# Sequence swaps in a minibinder against the bacterial ATP synthase epsilon chain

Target, ATP synthase epsilon chain: MALNVELVSPTQQVWSGQAVMVSARTTDGDLGILPGHTPLFGVLVDGAVSIKGVDGTTKEFNVQGGFLSVSNNRVSILTESVN

Starting minibinder: SEEDVYFSEEEQELIEKFKEEFKKEGGGIDPEMYEFLKSVLKKKKRSFSEETLYRWIKVILNYDFPEETRKHMIRILLLMLIILKELEEEEKKQ

The two are predicted to dock like this:
Amino acid sequence: MALNVELVSPTQQVWSGQAVMVSARTTDGDLGILPGHTPLFGVLVDGAVSIKGVDGTTKEFNVQGGFLSVSNNRVSILTESVN
Amino acid sequence: SEEDVYFSEEEQELIEKFKEEFKKEGGGIDPEMYEFLKSVLKKKKRSFSEETLYRWIKVILNYDFPEETRKHMIRILLLMLIILKELEEEEKKQ
Repeated sequence: MALNVELVSPTQQVWSGQAVMVSARTTDGDLGILPGHTPLFGVLVDGAVSIKGVDGTTKEFNVQGGFLSVSNNRVSILTESVN
Repeated sequence: SEEDVYFSEEEQELIEKFKEEFKKEGGGIDPEMYEFLKSVLKKKKRSFSEETLYRWIKVILNYDFPEETRKHMIRILLLMLIILKELEEEEKKQ
């Protein structure tokens, strides 16, 4: 079982795929999202979003602002910018 | 804000389709989610400007997303736009 993850900026789709974990920093604290996670909406603070793909590799993105939404194993991350 | 992000006629039709689907689903908004988003939008200025919301919508319409993901993201963004307009109207009624 895996997460379906999309990371989006105002100019492009930054990452899309299946993951076993997503971690991010929100105004309410740091999150670790695994398959089966309950519905969640979080406001992102500047920091790292880490995506561990189903192939075992990890991608890390430095994001600024935005939000993260989790529903039915889908993780949607909409950020103002990525570097 | 709308004037800073151009949508083609095809994109505009898709946006109106999502708006109509939102209304048909009861137009219902989880009151808890609505109040949470409203509080966020009052406090968060630059990250949640109308321009940024429209730019996210444009990306979501133009990239190949699973249908459920696209619907989910567009629904949240449209709700945020509705709330931003309501907040502007509340300020005008002073």

The structures and changes in binding described here were all predicted, and none was measured.

## 1. F65L

The calculation strongly disfavored F65L. From a binder loop, F65 had lain across the target's strand residues E6, V8 and Q13, whereas leucine reached only E6. The smaller side chain probably left that patch uncovered. The starting design remained the parent sequence, the best so far and the basis for the next mutant.

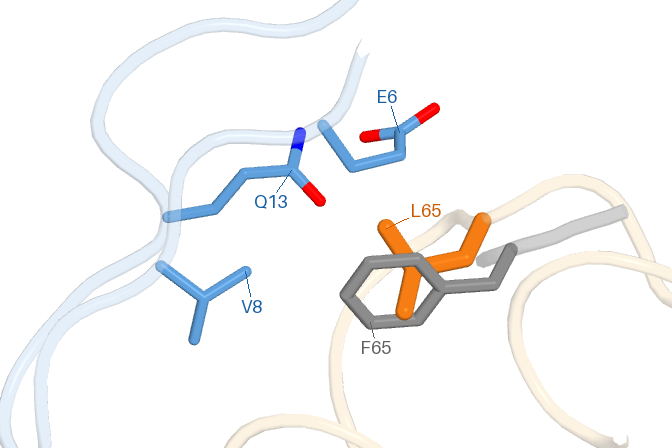
F65L beside target E6, V8 and Q13, with the old side chain in gray, the new one in orange and target residues in blue. Only one of the repeated predictions is pictured each time, with dashes for its possible hydrogen bonds; only those that persist from model to model count as bonds in the text.

## 2. P66H + L77A

This pair was heavily disfavored and was dropped. Histidine at loop position 66 touched target R74, as proline had. In binder helix 4, however, alanine gave up L77's contacts with target F67 and L78. Lost hydrophobic packing was a plausible cause, though removing proline may also have loosened the loop.

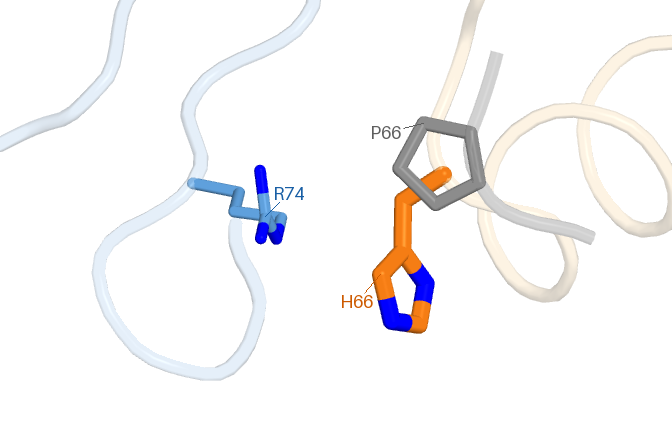
P66H near target R74, with the old binder overlaid on the new pose.

## 3. R46Y + W56T

R46Y + W56T fell far behind the parent sequence in the calculation. W56, in binder helix 3, had contacted target S9, P10, G66, F67, L78, T79 and E80 and hydrogen-bonded to the T79 backbone. The binder shifted, with threonine only grazing target F41, V43 and F67. Y46 found target P39, where arginine had lacked a steady partner, but this apparently could not offset losing the large ring.

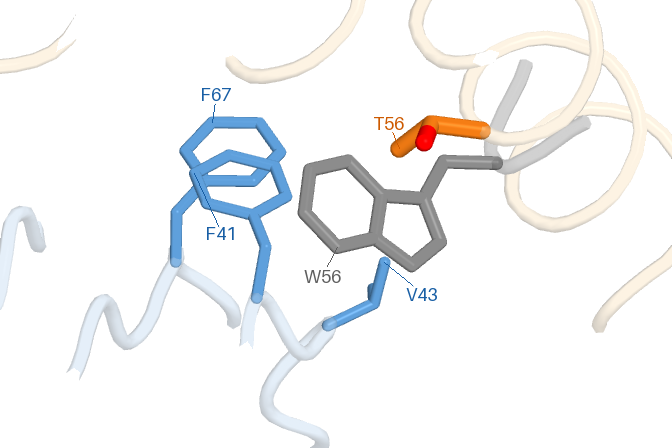
W56T with target F41, V43 and F67, the old binder overlaid on the new pose.

## 4. F48Y + W56F

Combining F48Y with W56F was also strongly disfavored. The binder's loop residue F48 had rested on target V43 and G66, and W56 had touched G66 too. The mutant could not be placed reliably on the target, so its contacts offered no explanation.

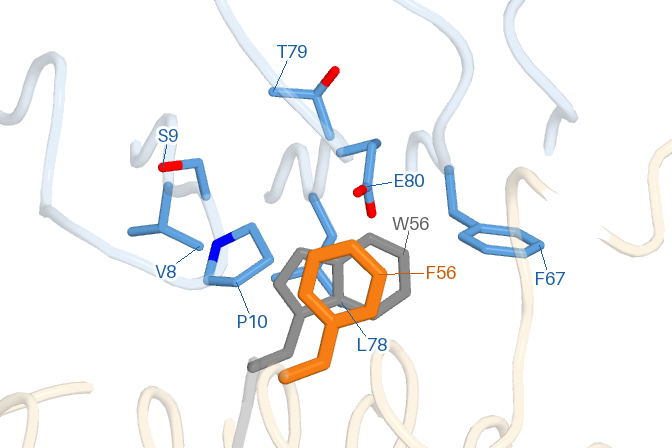
W56F with target V8, S9, P10, F67, L78, T79 and E80.

## 5. W56F

On its own, W56F was disfavored by a wide margin. Phenylalanine lay against target V8, S9, P10, L78 and T79, but lost G66, F67, E80 and the backbone hydrogen bond. It is smaller than tryptophan and has no ring NH to donate, so aromatic character alone seemed insufficient.

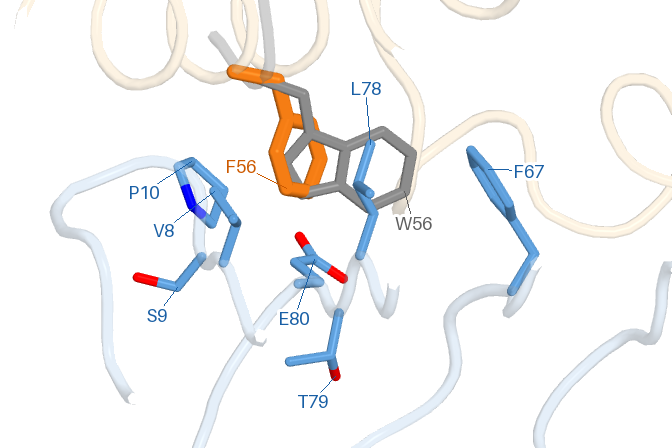
The single swap W56F among target V8, S9, P10, F67, L78, T79 and E80.

## 6. V40A + L77F

The calculation disfavored V40A + L77F. Shortening V40 in binder helix 2 removed its contact with target V43, while F77 kept target F67 but lost L78. Binder R55 gained a salt bridge to target E80, yet thinner hydrophobic packing may have outweighed it. Neither swap was kept.

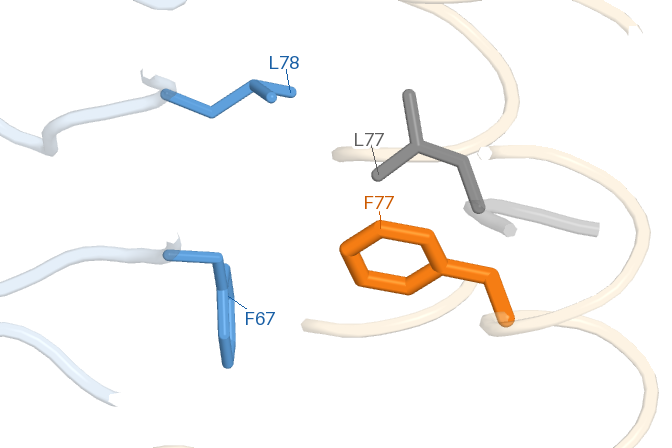
L77F beside target F67 and L78.

## 7. E68Q + L77F

With E68Q as its partner, L77F was again disfavored. Neutral glutamine gave up the salt bridge from binder helix 4 to target R74. F77 retained both target F67 and L78 this time, but binder F48 and W56 lost target G66, as in the previous mutant. The bulkier ring may have disturbed neighboring contacts, although its effect was never isolated.

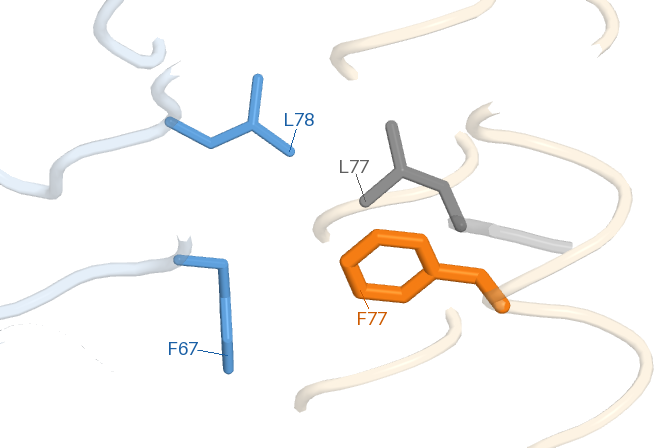
L77F with target F67 and L78 in the mutant also carrying E68Q.

## 8. T52L

T52L was favored by the calculation and became the parent sequence. Threonine in binder helix 3 had only brushed target P10, whereas leucine settled against both P10 and E80. Its longer nonpolar side chain probably filled spare room next to W56, and leucine also generally suits helices better.

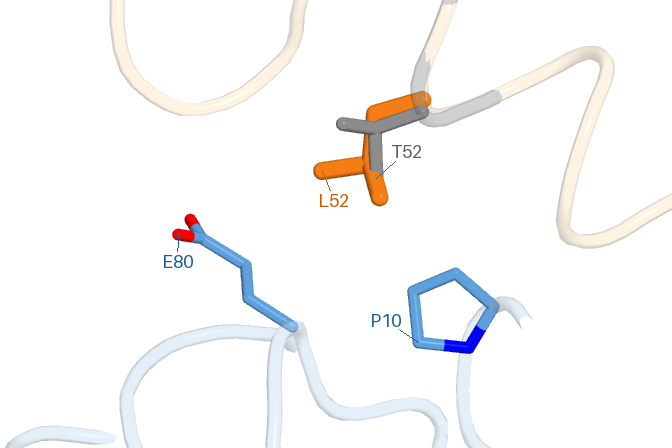
T52L with target P10 and E80.

## 9. D64G + I76L

Relative to the new parent sequence, this mutant was disfavored. The binder loop lost a backbone hydrogen bond from position 64 to target Q13, perhaps because glycine made it more flexible. In helix 4, L76 touched target F41 instead of F67, and neighboring L77 lost F67 as well. Either swap could have been responsible.

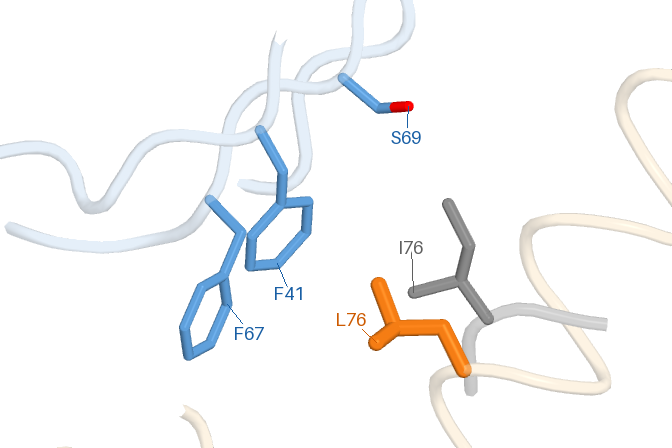
I76L near target F41, F67 and S69.

## 10. F48I + H72S

The calculation was essentially indifferent to F48I + H72S, so the parent sequence stayed. Isoleucine traded F48's contacts with target V43, G66 and F67 for one with E80, and serine lost H72's hydrogen bond to target S69. Other binder residues may have compensated: F36 reached target V43, V40 reached F67, and K44 formed a salt bridge with E80.

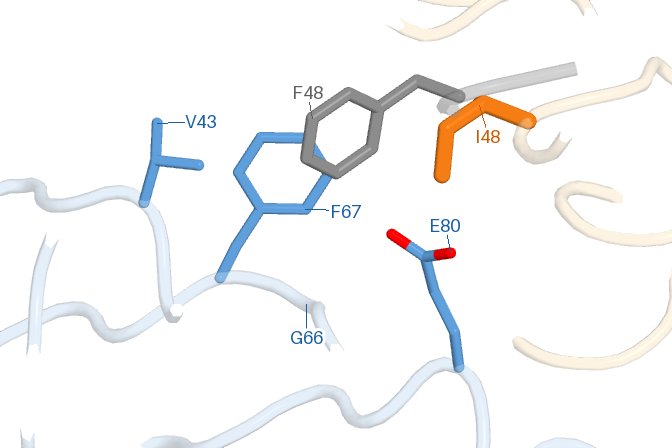
F48I with target V43, G66, F67 and E80.

## 11. W56Y

Tyrosine at position 56 was sharply disfavored. It preserved the hydrogen bond to the target's T79 backbone and touched S9, P10, L78 and T79, but no longer reached G66, F67 or E80. Together with W56F, this suggested that the breadth of tryptophan's double ring mattered beyond the hydrogen bond.

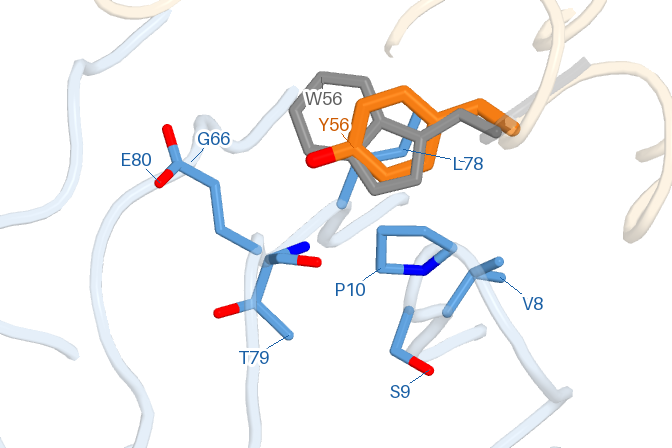
W56Y among target V8, S9, P10, G66, L78, T79 and E80.

## 12. M33A + K44Y

The calculation favored these helix 2 swaps, and both entered the parent sequence. K44 had lacked a steady partner, but tyrosine lay against target T27 and V43 and hydrogen-bonded to T27. Alanine gave up only M33's marginal touch on target F41, which binder V40 and M80 now contacted. Tyrosine's ring and hydroxyl were the likelier source of the gain, though neither swap was tested alone.

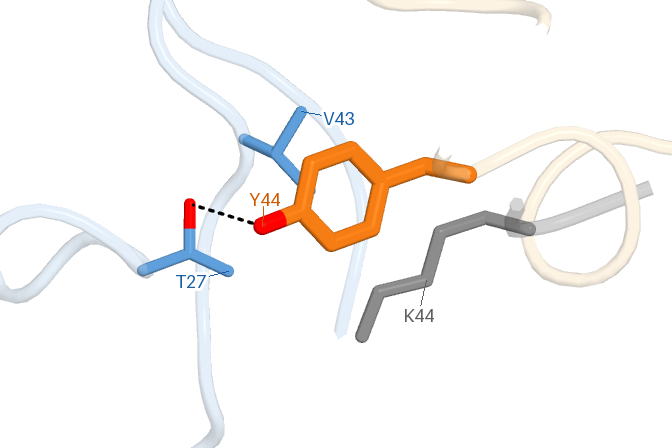
K44Y with target T27 and V43.

## 13. L52R

L52R was strongly disfavored. Leucine had touched target P10 and E80; arginine left P10, formed a salt bridge with E80 and hydrogen-bonded to target Q64. The binder moved, pulling its L37 and V40 off target F41 and breaking Y44's hydrogen bond to target T27. The new polar contacts apparently did not repay those losses.

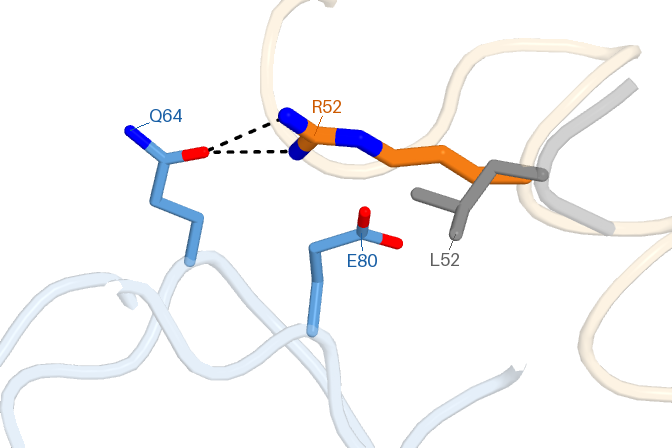
L52R with target Q64 and E80, the old binder overlaid on the new pose.

## 14. F36L + W56Y

F36L + W56Y was disfavored and set aside. In binder helix 2, leucine lost F36's faint contact with target F41. Y56 once more kept the bond to the target's T79 backbone while losing G66 and F67, consistent with tyrosine covering too little surface.

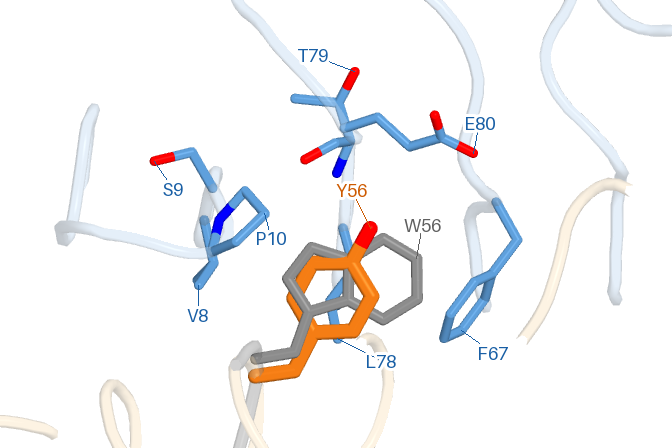
W56Y with target V8, S9, P10, F67, L78, T79 and E80.

## 15. V59Q + F65K

This mutant was favored by the calculation and replaced the parent sequence. In binder helix 3, Q59 kept valine's contacts with target P10 and Q12 but lost V8 and T11. K65 left the target's E6, V8 and Q13 patch and hydrogen-bonded to S16.

Binder Y63 now covered that patch and hydrogen-bonded to target E6, while binder I60 gained target L78. This rearrangement may explain why removing F65 was tolerated here, unlike in F65L, but the credit could not be divided between the swaps.

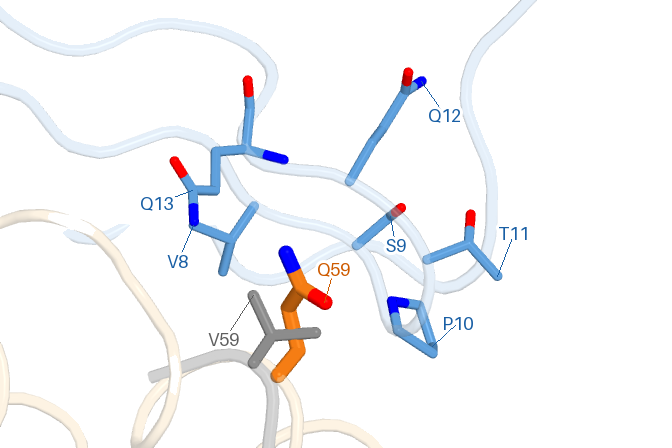
V59Q with target V8, S9, P10, T11, Q12 and Q13.

## 16. H72F + L77I

The calculation strongly disfavored this helix 4 pair, and it was discarded. F72 touched target R74 just as histidine had, while I77 kept target L78 but lost F67. Binder M73 also lost target L78, and K65 its packing against target S16. Isoleucine's branching near the backbone may have fitted poorly, though H72F could have contributed.

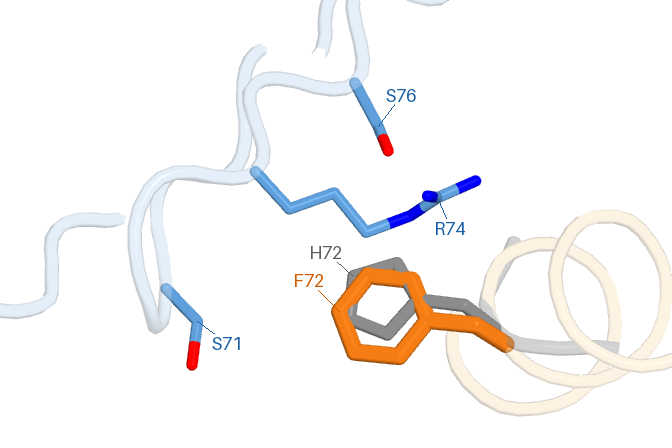
H72F near target S71, R74 and S76.

## The resulting design

The best design overall was mutant 15, carrying M33A + K44Y + T52L + V59Q + F65K. The calculation strongly favored it over the start and modelled its interface with confidence.

Final minibinder: SEEDVYFSEEEQELIEKFKEEFKKEGGGIDPEAYEFLKSVLKKYKRSFSEELLYRWIKQILNYDKPEETRKHMIRILLLMLIILKELEEEEKKQ

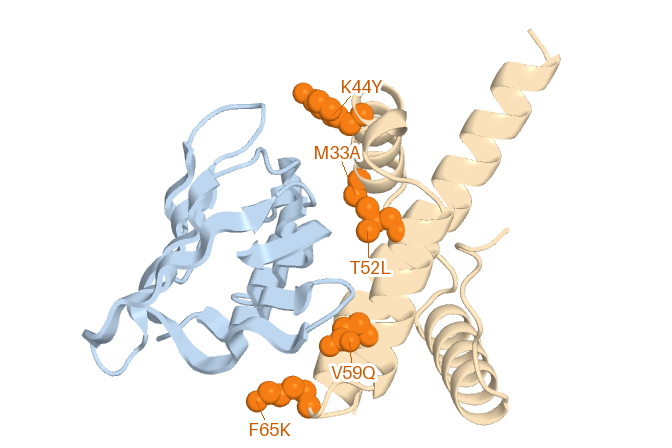
The final complex, with the target in pale blue, the binder in pale orange and side chains that differ from the start as orange spheres.

## What the predictions favored

The predictions favored broad hydrophobic coverage of target F41, V43, F67 and L78, supplied by binder L37, V40, F48, I60, M73, I76, L77 and M80. The clearest preference was for tryptophan at binder position 56, spanning target P10, G66, F67 and L78 and hydrogen-bonding to the T79 backbone. Leucine was preferred at 52, beside target E80.

Around this core, favored designs used side chains that could both pack and hydrogen-bond: binder Y44 at target T27, Y63 at E6 and K65 at S16, with Q59 resting against target P10 and Q12.

The predictions argued against smaller residues at binder position 56, arginine at 52, and uncovering the target's V8 and Q13. Every mutant replacing binder L77 was also disfavored, although each carried a second swap. New salt bridges to target E80 never came with a predicted improvement, and were best not bought at the cost of hydrophobic packing.